# Designing a minibinder against a Legionellaceae DUF3775 protein

The target was a DUF3775 domain-containing protein from Legionellaceae.

Target sequence: MLNIEPHKIRDILNQIKCFQEKEDEYPKLTCEKDSLYVLSDPWYQSVLNKINTLPPDQQATLVALLYLGHGDFKKSEWTEAFAIAHDQLTNHIGQYLLSQPKVINYIENGLKILGFTN

Starting binder: SEKEIRIEIHKLKPQIFDTAITIEELQWVIYGDPPFGYPPPYFNEGYDKEELIEMLKENREKLRELVEKLEALQ

Computed backbone of the complex, before any changes:
Amino acid sequence: MLNIEPHKIRDILNQIKCFQEKEDEYPKLTCEKDSLYVLSDPWYQSVLNKINTLPPDQQATLVALLYLGHGDFKKSEWTEAFAIAHDQLTNHIGQYLLSQPKVINYIENGLKILGFTN
Amino acid sequence: SEKEIRIEIHKLKPQIFDTAITIEELQWVIYGDPPFGYPPPYFNEGYDKEELIEMLKENREKLRELVEKLEALQ
Repeated sequence: MLNIEPHKIRDILNQIKCFQEKEDEYPKLTCEKDSLYVLSDPWYQSVLNKINTLPPDQQATLVALLYLGHGDFKKSEWTEAFAIAHDQLTNHIGQYLLSQPKVINYIENGLKILGFTN
Repeated sequence: SEKEIRIEIHKLKPQIFDTAITIEELQWVIYGDPPFGYPPPYFNEGYDKEELIEMLKENREKLRELVEKLEALQ
């Protein structure tokens, strides 16, 4: 099945949601979401650390779920999506995931496509 | 195909983001204070200032090449 438990994935998504709800309280004056302001946020740093300390295979799973939930791959193409995600891992995957406003929606949709529910 | 273009964009975006952040970290290590936690791990690996400046130049060129590739797909 998945190399990371779905409830652990949902835990990460809930932490992202808490950060995004706090971010929505700030004026959106730039495309970078006031990057200096974001970098000092302890919720942002906590979520970054949680994602970036996952084993690489689990980081690749999160990215592949994003690809699947974004619509770039069908369910039957999961192995391809995972291989691409794993090949493209960097030291800043947490930052990459958190830079996307719809990351929660995409990963949740990816889980749904794979048949995982709460 | 449209799928192949989307896949290539997804391959490029993590690399662009990583390279952009690496440039910011190098600039902070070379010229200023990092915004959080001191410093990125590669700073503690014994690189001297001249080596860090060379890494900065290499990453700037890499970023330019990656952005050009991304723009060519759009």

All structures and binding effects described here are computed predictions, not experimental measurements.

1. The first candidate combined the binder swaps Lys3Arg, Ile7Met and Glu25Ser, and was predicted to bind far worse than its parent sequence, the starting design. In the parent, Lys3 formed a salt bridge with the target's Glu77, Ile7 lay against its Phe73 and Ile84, and Glu25 hydrogen-bonded to its His92. The candidate could not be placed reliably, so the cause remained unclear.

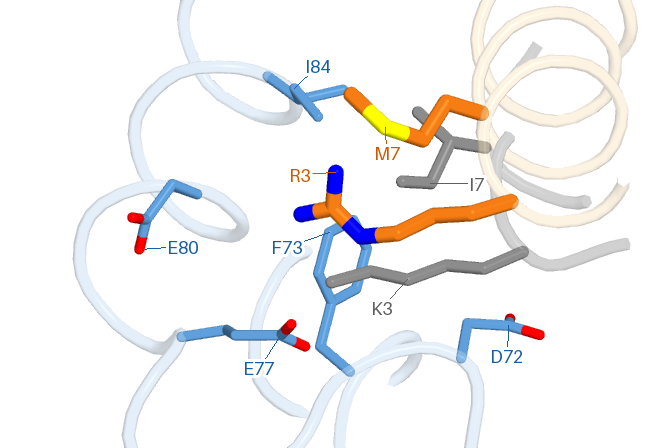
Lys3Arg and Ile7Met with target Asp72, Phe73, Glu77, Glu80 and Ile84, showing old side chains in gray, new ones in orange and target residues in blue. Each close-up shows one of several predicted models, with close polar atoms joined by dashes; only those that persist from model to model count as bonds in the text.

2. Ile7Met with Phe17Tyr was expected to hurt binding. The binder's Phe17 had rested against the target's Gln95, Tyr96 and Ser99. Tyrosine adds a hydroxyl to that ring and methionine is more flexible than isoleucine, but the modelled complex was too uncertain to implicate either.

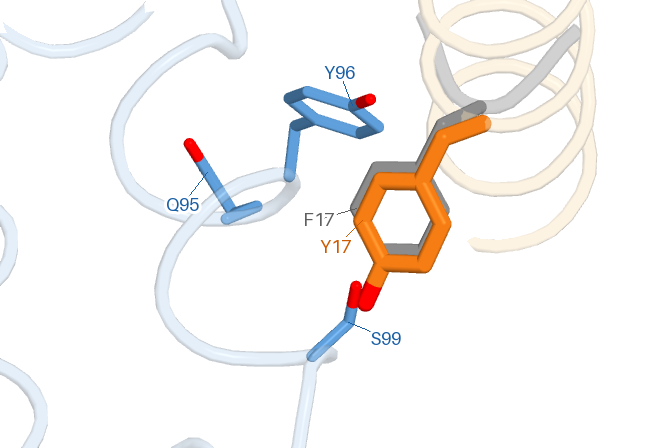
Phe17Tyr with target Gln95, Tyr96 and Ser99.

3. Lys11Asn and Glu25Tyr were predicted to weaken binding sharply. The binder's long Lys11 had lain along the target's Ile84 and Gln88, which a short asparagine might struggle to reach, and Glu25 again gave up its carboxylate. No dependable binding geometry emerged to check either explanation.

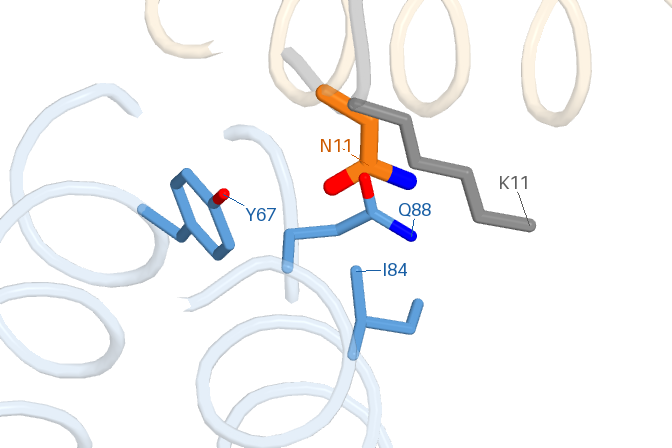
Lys11Asn, laid onto the parent's pose, with target Tyr67, Ile84 and Gln88.

4. Lys3His, Pro14Leu and Phe36Tyr left predicted binding about the same. His3 traded the salt bridge with target Glu77 for a hydrogen bond to Glu80, and Leu14 reached target Gln88 as well as Tyr96. In the binder's loop, Tyr36 only grazed target Ser40, where phenylalanine had met Leu39, Ser40 and Gln45. Gains and losses may have cancelled.

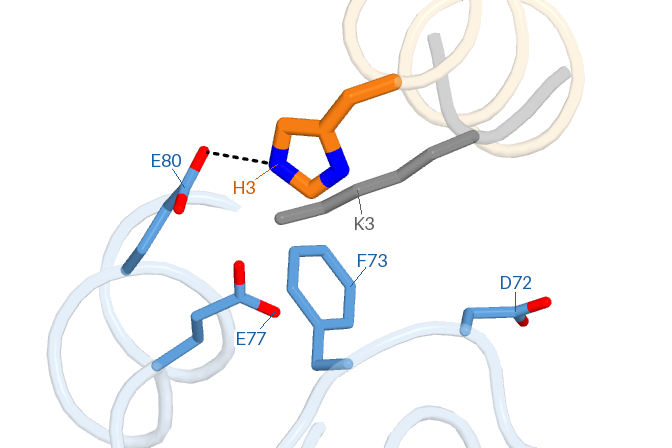
Lys3His with target Asp72, Phe73, Glu77 and Glu80.

5. Lys13Arg, Ile21Met and Val67Glu were predicted to strengthen binding greatly, and this candidate became the parent sequence. The swapped residues explained little: Arg13 skimmed target Tyr96 as lysine had, Met21 kept target His92 but lost Gln95, and Glu67 made no lasting contact. Elsewhere, the binder's Glu25 settled against target His92, and its Phe36 backbone gained hydrogen bonds to target Ser40 and Gln45. The benefit may have come from a better-seated binder, though no single swap could be credited.

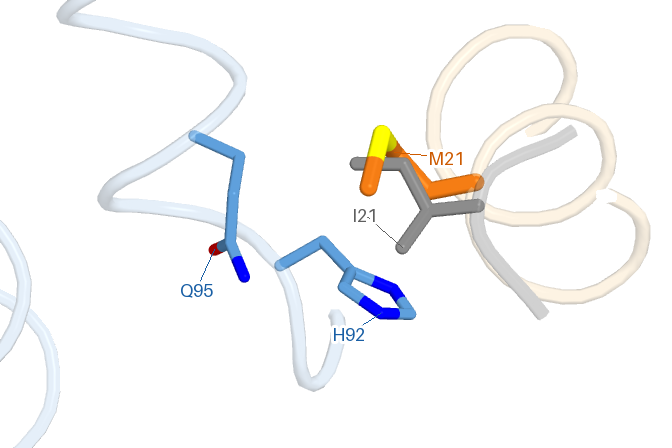
Ile21Met with target His92 and Gln95.

6. With Phe17Asp, Asp18Gln and Tyr38Lys, the binder was predicted to bind much worse. The swaps removed a ring nestled among the target's His92, Gln95, Tyr96 and Ser99, a carboxylate hydrogen-bonded to its His92, and a tyrosine that touched its Leu39 and hydrogen-bonded to Gln95. Any of these could have mattered, and the new complex could not be modelled with confidence.

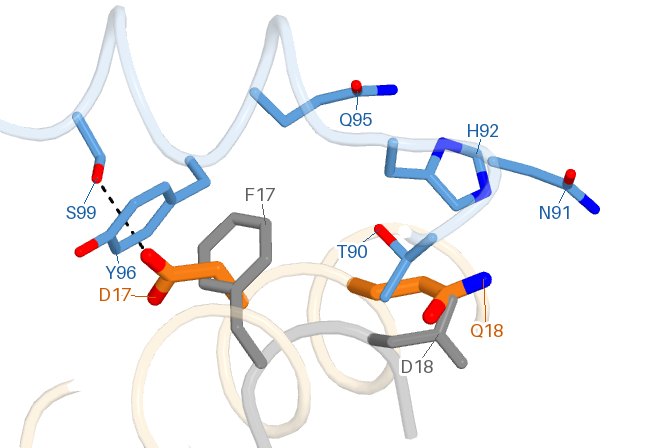
Phe17Asp and Asp18Gln with target Thr90, Asn91, His92, Gln95, Tyr96 and Ser99.

7. His10Leu and Tyr31Lys were expected to help binding, and both were carried forward into a new parent sequence. Leu10 stayed against the target's Tyr67, Asp72 and Phe73 while giving up the hydrogen bonds that position had made to Tyr67 and Asp72. Leucine favors helices and plausibly suited the aromatic neighbors. Binder position 31 had no persistent target contact before or after, although an indirect contribution was possible.

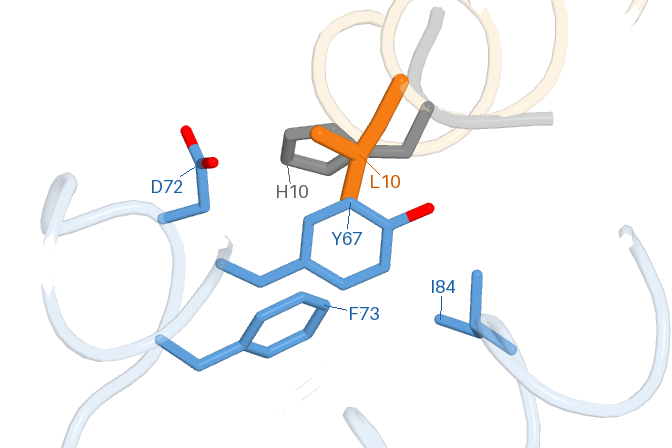
His10Leu with target Tyr67, Asp72, Phe73 and Ile84.

8. Leu10Pro and Phe36Glu were expected neither to help nor to hurt appreciably. Pro10 lost target Phe73 but stayed beside Tyr67 and Asp72, with a backbone hydrogen bond to Tyr67. Glu36 preserved the loop's backbone hydrogen bonds to target Ser40 and Gln45, suggesting that the main chain mattered more than the ring there. The parent sequence was kept.

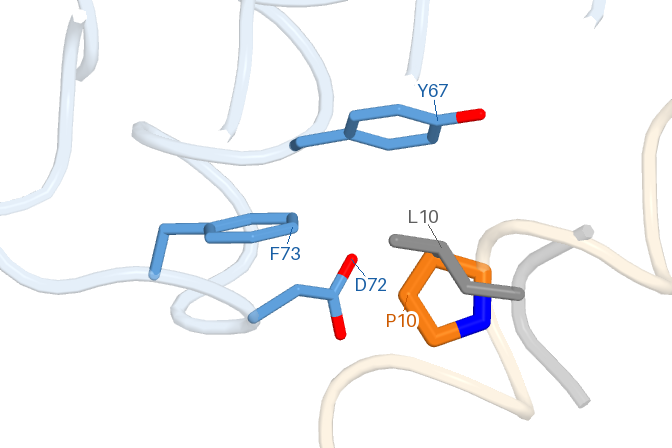
Leu10Pro with target Tyr67, Asp72 and Phe73.

9. A candidate carrying Lys3His, Pro14Tyr and Tyr38Phe was predicted to bind worse. Tyr14 spread across the target's Gln88, Thr90, Ile93 and Tyr96 and hydrogen-bonded to Thr90. However, His3 replaced salt bridges to target Glu77 and Glu80 with a hydrogen bond to Glu80. Phe38, lacking the hydroxyl, let go of target Gln95 and Leu39, and the binder's Phe36 lost its backbone hydrogen bonds. Those losses apparently outweighed the broader contact at position 14.

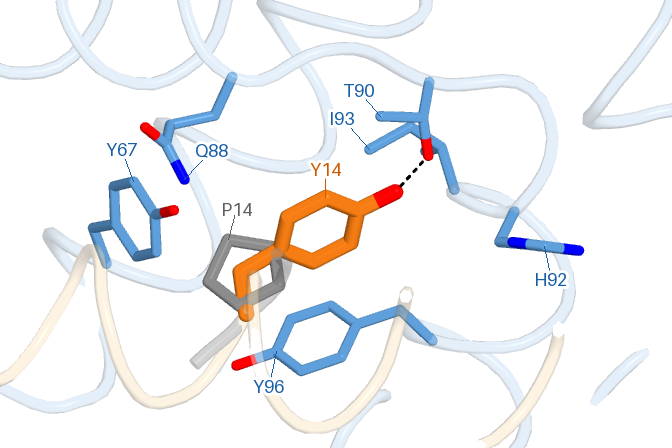
Pro14Tyr with target Tyr67, Gln88, Thr90, His92, Ile93 and Tyr96.

10. Asp18Leu with Glu25Thr was predicted to weaken binding substantially. Both original carboxylates had hydrogen-bonded to the target's His92. Leu18 still touched target Thr90 and His92, but its side chain could not hydrogen-bond, and the shorter Thr25 fell out of contact. The bond from binder Gln15 to target Gln88 also disappeared. His92 seemed to need polar partners.

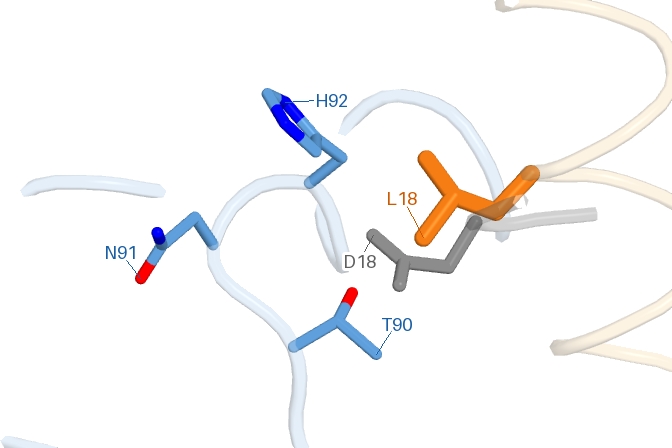
Asp18Leu with target Thr90, Asn91 and His92.

11. Met21Ser, Pro35Ile and Tyr38Ile were expected to hurt binding considerably. Ser21 still met the target's His92, but Ile35 moved from target Leu39 to Leu36, and Ile38 lost the hydrogen bond to target Gln95 and merely brushed Leu39 and Ser40. The loop's backbone bonds to target Ser40 and Gln45 vanished. The rigid proline and the tyrosine may have held that loop in position.

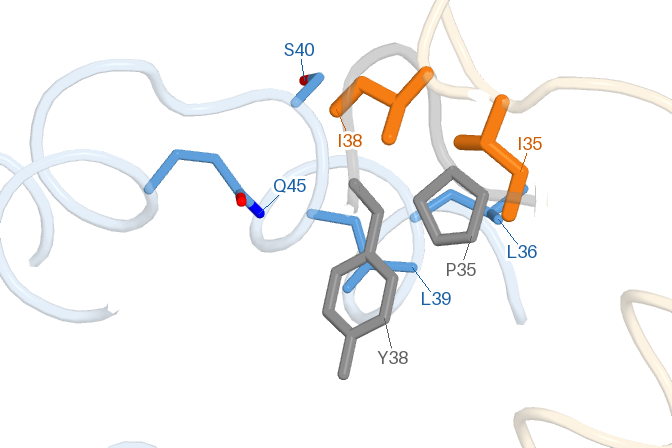
Tyr38Ile and Pro35Ile, with the old binder laid onto the new pose, beside target Leu36, Leu39, Ser40 and Gln45.

12. Leu10Arg and Pro14Met made little difference to predicted binding, so the parent sequence stayed. Arg10 kept target Tyr67 and exchanged Phe73 for a salt bridge with Asp72 and a hydrogen bond to His70. Met14 added target Thr90 and Ile93 to the existing Tyr96 contact. These additions brought no net gain, perhaps because burying charges and ordering flexible side chains both carry a cost.

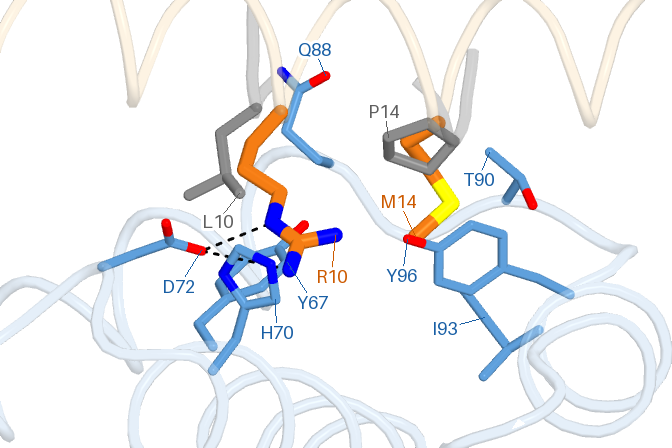
Leu10Arg and Pro14Met with target Tyr67, His70, Asp72, Gln88, Thr90, Ile93 and Tyr96.

13. The candidate with Ile7Val and Phe17His was predicted to bind about as well as the parent sequence, which was retained. Val7 touched the target's Phe73 as well as Ile84. His17 lost target His92 and Ser99 but remained against Gln95 and Tyr96, so a smaller flat ring appeared adequate in this pairing.

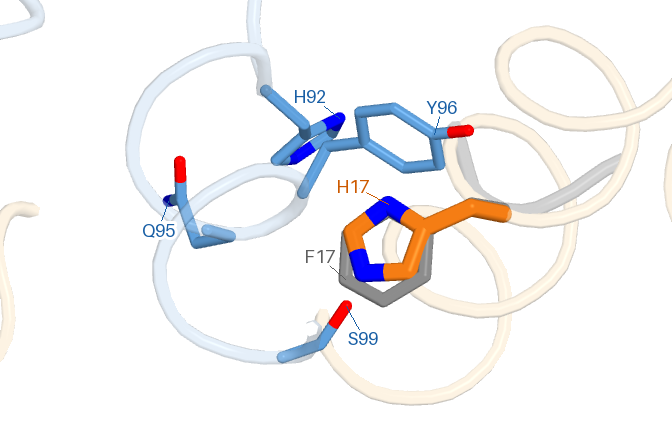
Phe17His with target His92, Gln95, Tyr96 and Ser99.

14. Asp18Tyr and Glu25Tyr were predicted to weaken binding by a wide margin. Tyr18 lay against the target's Thr90, His92 and Tyr96, but hydrogen-bonded to Thr90 instead of His92, while Tyr25 found no stable partner. The whole binder shifted, losing hydrogen bonds to target Gln88 and Ser40. The bulky rings were probably poor substitutes for the acids around His92.

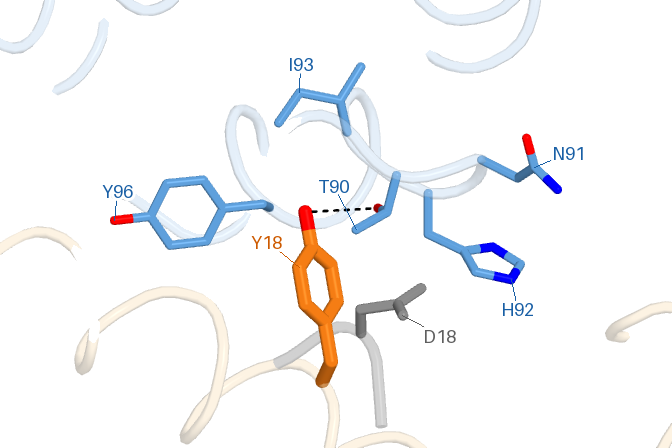
Asp18Tyr with target Thr90, Asn91, His92, Ile93 and Tyr96.

15. Phe17Ser, Met21Thr and Pro39Lys gave a candidate predicted to bind far worse. Ser17 kept only target Tyr96 from the ring's broad footprint, although Thr21 touched both His92 and Gln95. Lys39 lost proline's contact with target Leu48, and the binder's Pro35 and Phe36 lost their hold on target Leu39, Ser40 and Gln45. Helix and loop both seemed to suffer.

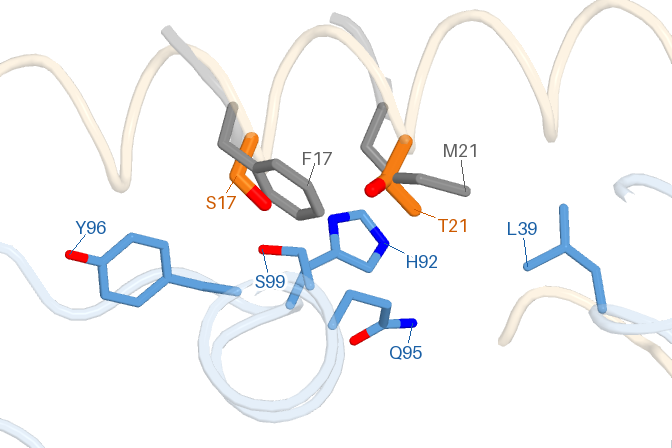
Phe17Ser and Met21Thr with target Leu39, His92, Gln95, Tyr96 and Ser99.

16. Leu10Phe with Met21Phe was expected to hurt binding badly. Phe10 kept the target's Asp72 and Phe73 but lost Tyr67. Phe21 reached target Leu39 and Gln95 as well as His92, while binder Phe17 slipped off His92. The larger rings may have fitted awkwardly, though these modest contact changes did not explain so large a drop.

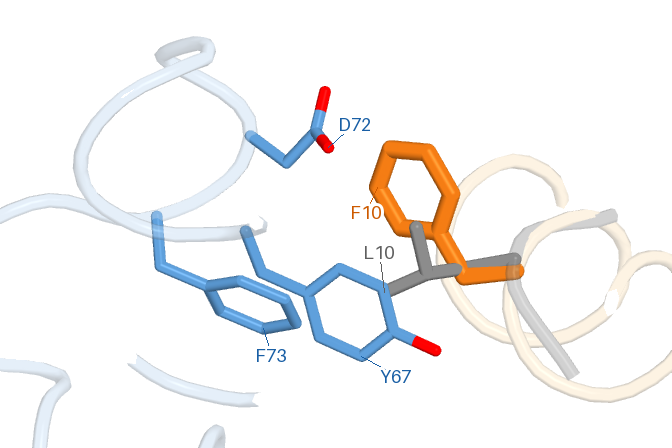
Leu10Phe with target Tyr67, Asp72 and Phe73.

17. Arg13Leu and Asp18His left predicted binding essentially unchanged and were not carried forward. Leu13 sat more fully against the target's Tyr96. His18 kept the contact with target Thr90 and the hydrogen bond to His92, and added one to Asn91. This suggested that position 18 could do without a negative charge if it still hydrogen-bonded to His92.

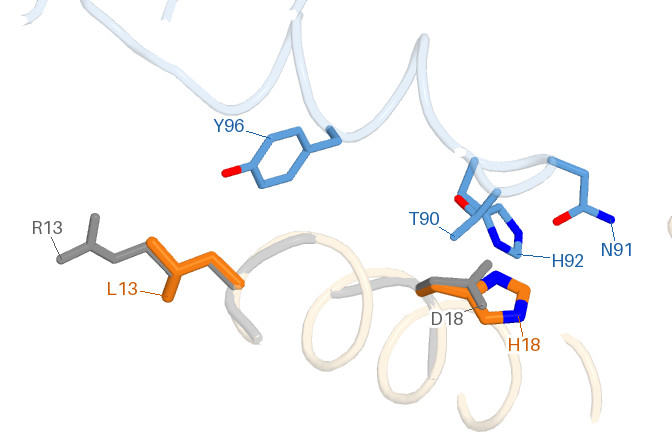
Asp18His and Arg13Leu with target Thr90, Asn91, His92 and Tyr96.

The best design overall was candidate 7, which carried His10Leu, Lys13Arg, Ile21Met, Tyr31Lys and Val67Glu. It was predicted to bind far better than the starting design, with a confidently modelled interface.

Final binder: SEKEIRIEILKLRPQIFDTAMTIEELQWVIKGDPPFGYPPPYFNEGYDKEELIEMLKENREKLRELEEKLEALQ

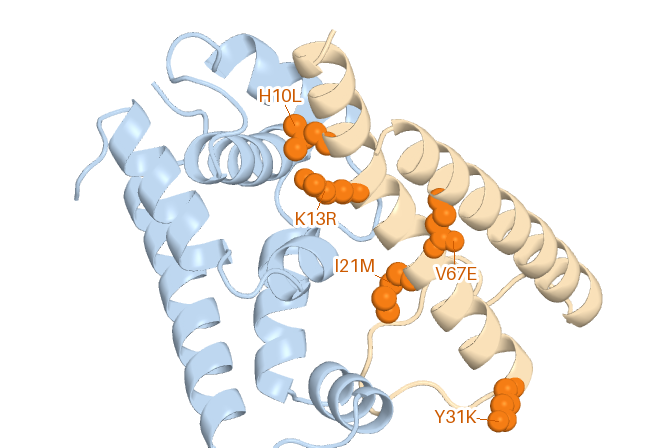
The final complex, with the target in pale blue, the binder in pale orange and side chains that differ from the start as orange spheres.

The predictions favored a binder that surrounded the target's His92 from its first helix: a hydrogen-bonding Asp or His at position 18, Glu at 25 and Met at 21, with Phe or His at 17 against target Gln95 and Tyr96. Every candidate that replaced Glu25 or Met21 was predicted to bind far worse, as were those with Asp or Ser at 17 or with Gln, Leu or Tyr at 18. These swaps always came with others, so their individual effects remained uncertain.

Earlier in that helix, the favored design set Lys3 by the target's acidic Glu77 and Glu80, a branched nonpolar residue at 7 against its Ile84, and Lys11 and Gln15 by its Gln88. Binder position 10 accepted Leu, Pro or Arg, each touching target Tyr67, whereas Phe looked risky. Larger side chains at 14 added contacts without an evident benefit.

In the binder's loop, the predictions favored keeping Pro35 and Tyr38 against target Leu39, Pro39 against target Leu48, and the Tyr38 hydrogen bond to target Gln95. The side chain at 36 appeared negotiable. The changes to avoid were those that broke the loop's backbone hydrogen bonds to target Ser40 and Gln45, or traded the hydrogen bonds to His92 for bulk.